Point mutations in a minibinder against a bacterial DUF3592 domain-containing protein

The target was a bacterial DUF3592 domain-containing protein, or possibly one domain of it: MGILAFLRRKKKTETAEERRSRLLTHGRITDGIIIDIEANDDGEAVAQYSYSVHGAEFESSDILTNEQVADGLRYAPGASVAIRFDQNNHGNSVIV

The starting design was an 87-residue minibinder: SNGPPTPAEKEIIKMTTRQLVRALQAVMARVKKLKDEALKEELLKELGALFNATVIIMVKSKSLNEFMAAAERVAAKIDAVKAKAAQ

Co-folded model of the target and the binder:
Amino acid sequence: MGILAFLRRKKKTETAEERRSRLLTHGRITDGIIIDIEANDDGEAVAQYSYSVHGAEFESSDILTNEQVADGLRYAPGASVAIRFDQNNHGNSVIV
Amino acid sequence: SNGPPTPAEKEIIKMTTRQLVRALQAVMARVKKLKDEALKEELLKELGALFNATVIIMVKSKSLNEFMAAAERVAAKIDAVKAKAAQ
């Protein structure tokens, strides 16, 4: 396996942190609405949200940081939040 | 139960949390209609703290019993905000 082929294979295996960083940096921005908050099995707060891209509706989920949870009603159900989505896959997004 | 929540107990925690959040939303809708801006700001801040507390007990409680005790205290505080909004 050549070093370029190895690097391309590793690049194809994107971690959750790498995905979040890429979307926060390169994703397109829009407004979304928080639908609900749930706990996952790892004790993390997961926000479910919706947004629209060119008239198409999307629903997704994202893990809230401790700072986001502590930020009053900003991420409570019904709140409007900034969403950054993948230009090449509009359903792939993160909460800002 | 005092041990780690079973899957059935986790569903109770999830449903109770949804009930608390719905109560918070209902009280928030009433508070947003208040004409007294100082009172409105005070109560919205308290509701934000109660939402934070609700999320924390959902994710951090070590047992159903611990969760339910904390949820009851949060519910009582939501009711207190509702009463303040009705004055």
């Amino acid at each position: 396996m050549g070093i370029l082929a190895f690097l391309r294979r590793k690049k194809k295996t994107e971690t959750a942190e790498e995905r979040r960083s890429r979307l926060l940096t390169h994703g397109r921005i829009t407004d979304g609405i928080i639908i609900d908050i749930e706990a996952n099995d790892d004790g993390e707060a997961v926000a479910q949200y919706s947004y629209s891209v060119h008239g198409a509706e999307f629903e997704s989920s994202d893990i809230l940081t401790n700072e986001q949870v502590a930020d009053g009603l900003r991420y409570a159900p019904g709140a409007s939040v900034a969403i950054r989505f993948d230009q090449n896959n509009h359903g792939n997004s993160v909460i800002v | 139960s005092n041990g780690p929540p079973t899957p059935a107990e986790k569903e109770i925690i999830k449903m109770t949390t949804r009930q608390l959040v719905r109560a918070l939303q209902a009280v928030m809708a009433r508070v947003k209609k208040l004409k007294d801006e100082a009172l409105k700001e005070e109560l919205l801040k308290e509701l934000g703290a109660l939402f934070n507390a609700t999320v924390i007990i959902m994710v951090k409680s070590k047992s159903l019993n611990e969760f339910m005790a904390a949820a009851e205290r949060v519910a009582a505080k939501i009711d207190a905000v509702k009463a303040k909004a009705a004055q």

Every structure and effect on binding described here is a computational prediction, plausible perhaps, but never measured.

The binder mutation L47A left predicted binding essentially unchanged, so the starting design remained the parent. L47, in the binder's second helix, had only grazed target L73, and alanine made no lasting contact. A salt bridge between binder K10 and target D41 also disappeared, at no evident cost.

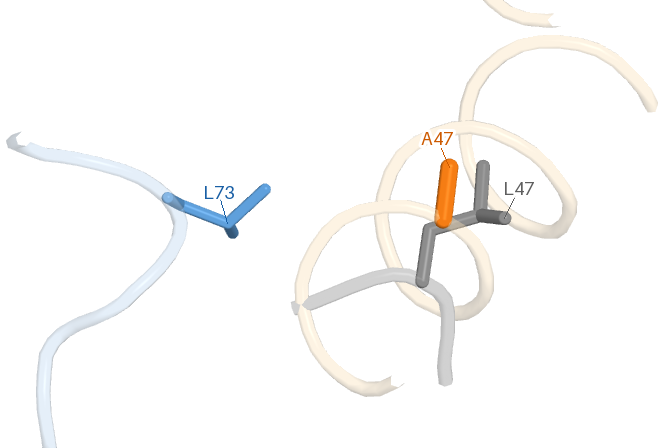
L47A beside target L73, with the old side chain in gray, the new one in orange and the target in blue. These views use one predicted model apiece and draw its polar contacts as dashes; the description keeps to bonds found in a majority of the models.

V59T improved predicted binding, and this variant became the parent. In the second helix, valine had rested against target A39, G43 and A45, and threonine kept the latter two. Binder Q25 gained packing against target P77, while a few contacts elsewhere lapsed. Threonine preserves valine's branched shape and swaps a methyl for a hydroxyl, but no new hydrogen bond appeared to explain the gain.

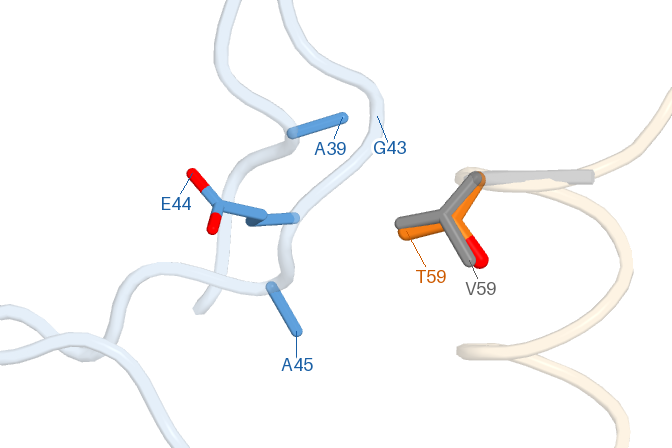
V59T with target A39, G43, E44 and A45.

With F51I, predicted affinity fell sharply. The parent's F51 reached from the second helix to target I37, Y75, A76 and P77, and with isoleucine there the binder could not be placed reliably. A shorter, branched side chain probably could not cover the same surface as the flat ring.

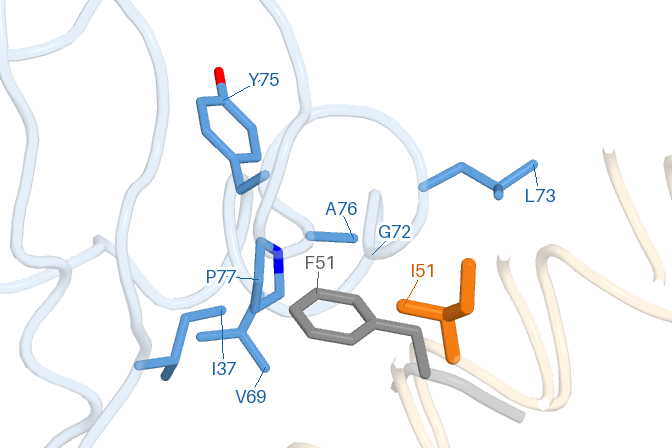
F51I among target I37, Y75, A76, P77 and their neighbors.

F51S greatly reduced predicted binding, too. No dependable model of the complex emerged. Serine is small and polar, and presumably left bare the nonpolar surface around target I37 and P77.

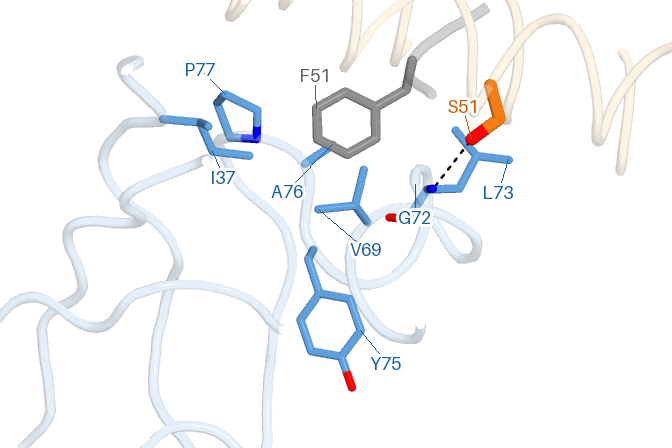
F51S with target residues including I37, L73 and P77.

Predicted binding was also much reduced by F51M. Methionine is large, hydrophobic and flexible, yet the binder's position again became uncertain. Taken together, these replacements suggested that hydrophobicity was not enough, and that the site favored the size and shape of the aromatic ring.

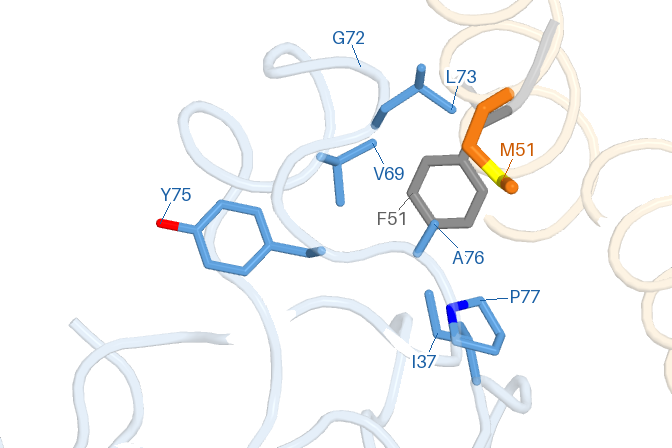
F51M near target I37, V69, Y75 and P77.

R18N, in the first helix, lowered predicted affinity. Arginine had formed a salt bridge with target D36, whereas the shorter, neutral asparagine only brushed D36 and I37. Binder K14 picked up a bridge to D36, and binder K10 one to target D41, but binder F51 lost its packing against target Y75 and P77. The lysines apparently could not make up for the long, charged side chain at position 18.

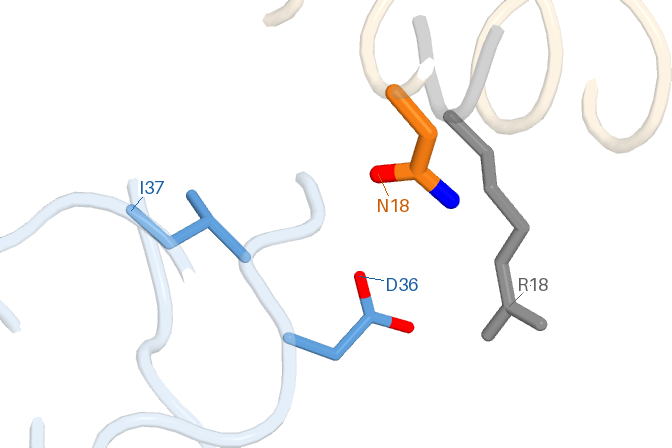
R18N opposite target D36 and I37.

Predicted binding was reduced in the G48S variant. Both glycine and serine at this second-helix position made only glancing contact with target G72 and L73, and the binder even gained a little packing elsewhere. The contacts did not explain the loss, though there may have been little room for a side chain beside this target loop.

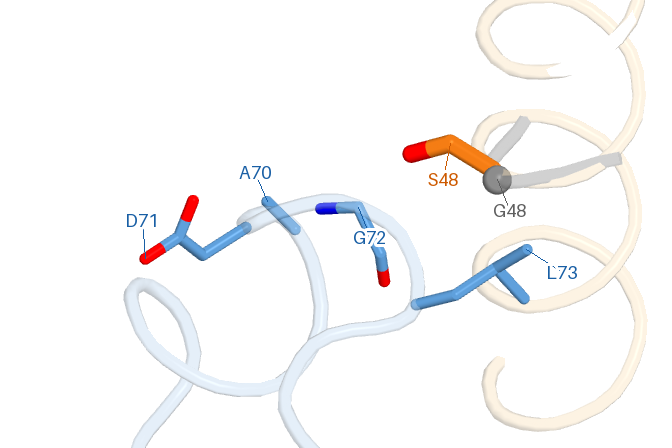
G48S alongside target A70, D71, G72 and L73.

T59S caused a steep fall in predicted affinity. Threonine had lain against target G43 and A45, and the serine variant had no well-defined binding mode. Since serine keeps the hydroxyl but lacks the methyl, the branched bulk of threonine seemed to be what this patch needed.

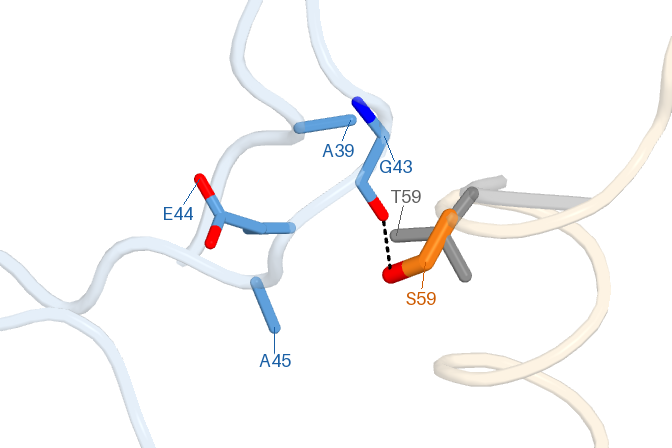
T59S next to target A39, G43, E44 and A45.

N52S raised predicted affinity and was carried forward with V59T. The second-helix asparagine had scarcely reached target V69 and A70, but serine formed hydrogen bonds to the backbone of target V69 and G72. Binder V55 and T59 gained packing against target I37 and A39, respectively, and binder K60 hydrogen-bonded to the backbone of target G43. The smaller residue may have let the helix settle closer, outweighing losses that included the salt bridge from binder K14 to target E38.

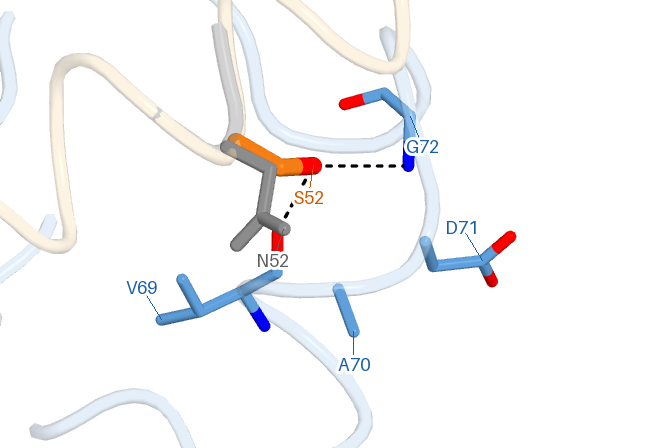
N52S with target V69, A70, D71 and G72.

On this new parent, M58F strongly reduced predicted binding. M58, in the second helix, had stretched along target strand residues I37, E38 and A39. With phenylalanine the complex could not be modelled with confidence, perhaps because a rigid ring could not follow the strand as methionine had.

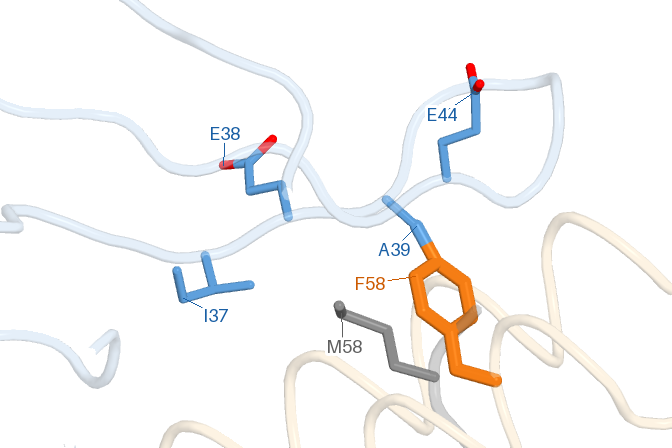
M58F against target I37, E38, A39 and E44.

Predicted affinity fell with K10R. The first-helix lysine had been in marginal contact with target D41, and arginine held no consistent contact at all. The charge was preserved and the other contacts stayed as they were, so there was little to account for the drop.

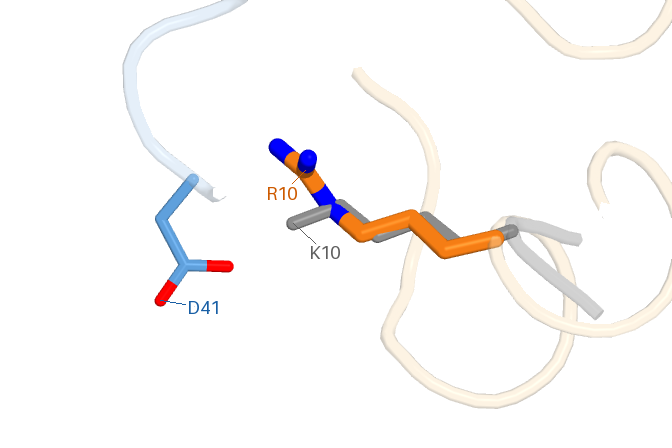
K10R and target D41.

M58V reduced predicted binding severely. The binder no longer had a convincing placement, and valine was probably too short to reproduce methionine's contacts with target I37, E38 and A39. Both a bulkier and a smaller hydrophobic residue had now fared poorly, which pointed to a need for a long, pliable chain.

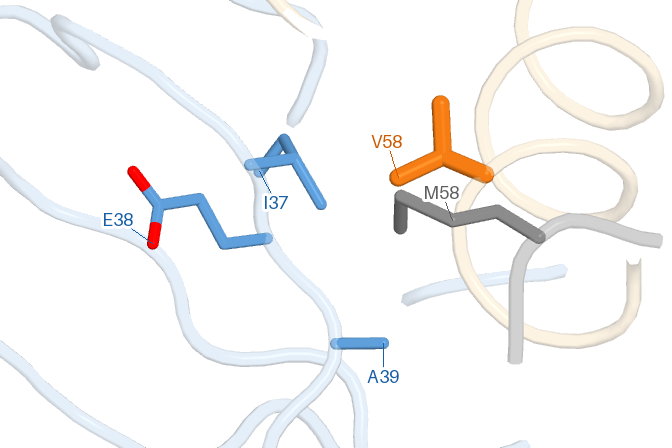
M58V beside target I37, E38 and A39.

L47A, now made on the V59T+N52S parent, reduced predicted binding. As before, it removed a light contact with target L73. Binder F51 gained packing against target G72, and binder S52 a hydrogen bond to the backbone of target A70, so the contacts gave no clear cause. The same mutation had been neutral in the starting design, a reminder that tolerance can depend on the surrounding sequence.

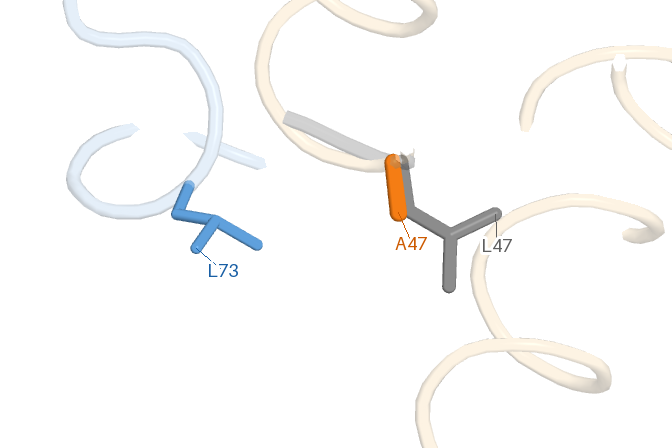
L47A shown with target L73.

The K60H variant had lower predicted affinity than the parent. Lysine had reached from the second helix to the backbone of target G43, and histidine, probably too short, lost that hydrogen bond. The salt bridge between binder K14 and target E38 returned but evidently did not compensate.

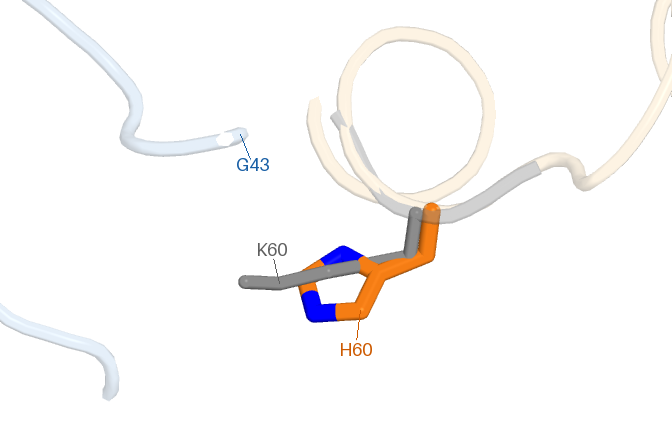
K60H near target G43.

G48A reduced predicted binding. Alanine sat more firmly against target G72 than glycine had, and binder K14 regained its bridge to target E38, so the loss came despite added contact. As with serine here, even a small side chain may have hindered the helix's approach to the loop.

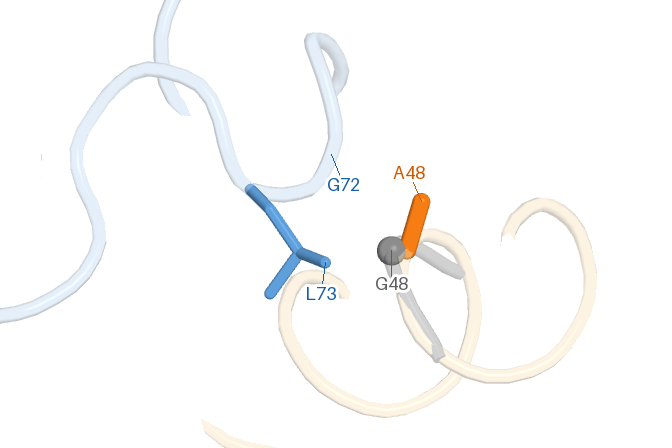
G48A facing target G72 and L73.

Predicted affinity dropped markedly with V55M. Methionine met the same target residues as the second-helix valine, I37 and V69, but the surrounding interface changed. Binder M28, M58 and T59 lost their respective contacts with target L73, I37 and A39. Binder K14 engaged target N40 and D41, while binder E11 came close to the like charge of D41. The longer side chain seemed to have pushed the binder out of its seat.

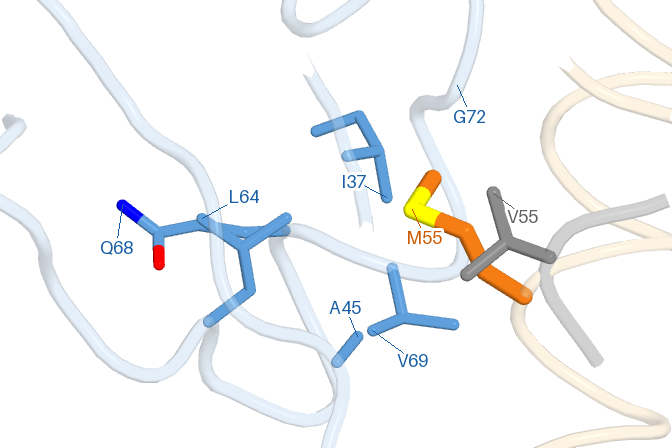
V55M amid target I37, A45, L64, Q68, V69 and G72.

T59I made no appreciable difference to predicted binding, and the parent kept its threonine. Isoleucine covered the same target residues, A39, G43 and A45. The hydrogen bond from binder K60 to G43 was lost, and the bridge from binder K14 to target E38 came back. The hydroxyl thus looked dispensable in this parent, consistent with branching at the beta carbon being the main requirement.

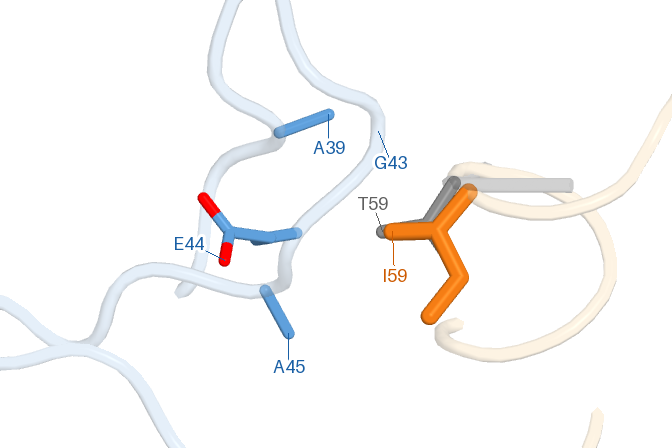
T59I with target A39, G43, E44 and A45.

With V21N, predicted affinity rose substantially, and the mutation joined V59T+N52S in the parent. Asparagine lay against target P77 from the first helix, as valine had, and made no hydrogen bond to the target. Along that helix, binder K14 recovered both packing and a salt bridge with target E38, and binder Q25 packed against P77, while binder M28 left target L73. A small repositioning of the helix could underlie the gain, though the contact at position 21 did not itself explain it.

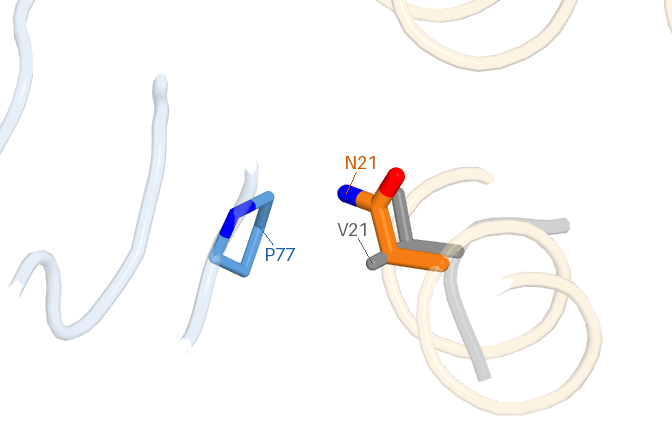
V21N next to target P77.

G48F sharply reduced predicted binding. Glycine had skimmed target G72 and L73, and with phenylalanine no trustworthy arrangement of the two proteins was found. The ring most likely collided with the loop, in keeping with the milder penalties for serine and alanine.

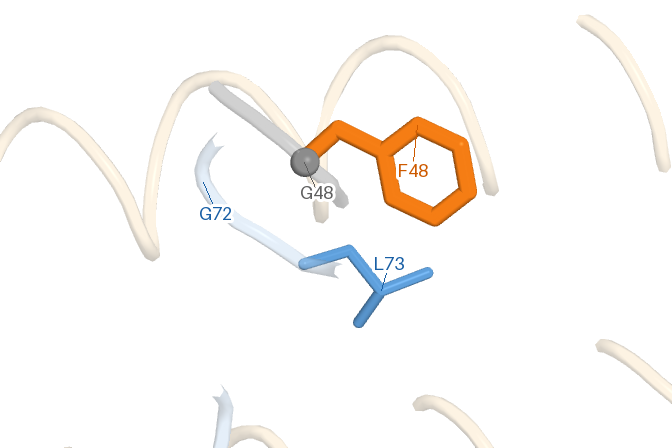
G48F beside target G72 and L73.

The best design overall was V21N+N52S+V59T, with a confidently modelled interface and predicted binding far better than that of the start: SNGPPTPAEKEIIKMTTRQLNRALQAVMARVKKLKDEALKEELLKELGALFSATVIIMTKSKSLNEFMAAAERVAAKIDAVKAKAAQ

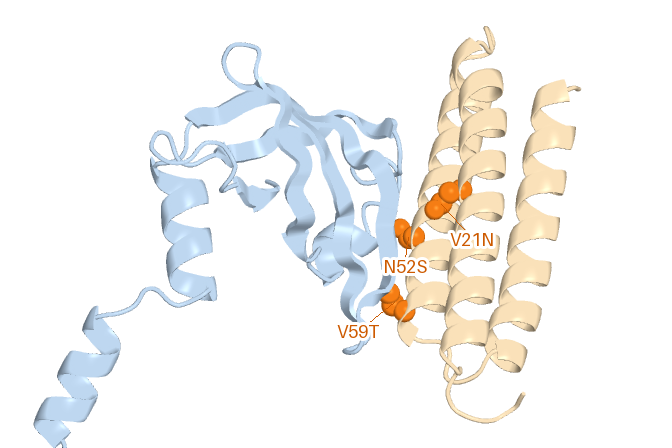
The final complex, with the target in pale blue, the binder in pale orange and the side chains that differ from the start as orange spheres.

The predictions favored a binder whose second helix supplied a closely fitted, largely nonpolar core. That meant an aromatic ring at 51 against the target loop from G72 to P77, a compact valine at 55 against target I37 and V69, and a flexible methionine at 58 along the target strand from I37 to A39. Position 59 did best with a beta-branched threonine or isoleucine. Around this core, the models preferred serine at 52 and lysine at 60 for hydrogen bonds to the target backbone, with glycine at 48 and leucine at 47 beside the loop.

On the first helix, they favored K10, K14 and R18 facing the target's acidic D41, E38 and D36, with asparagine at 21 and glutamine at 25 against target P77. The changes to avoid, as judged by predicted binding, were above all removing the ring at 51, lengthening 55, putting a ring or a short branched residue at 58, trimming 59 to serine and adding bulk at 48. Smaller predicted penalties came from even a small side chain at 48 and from the replacements tried for the binder's K10, R18 and K60.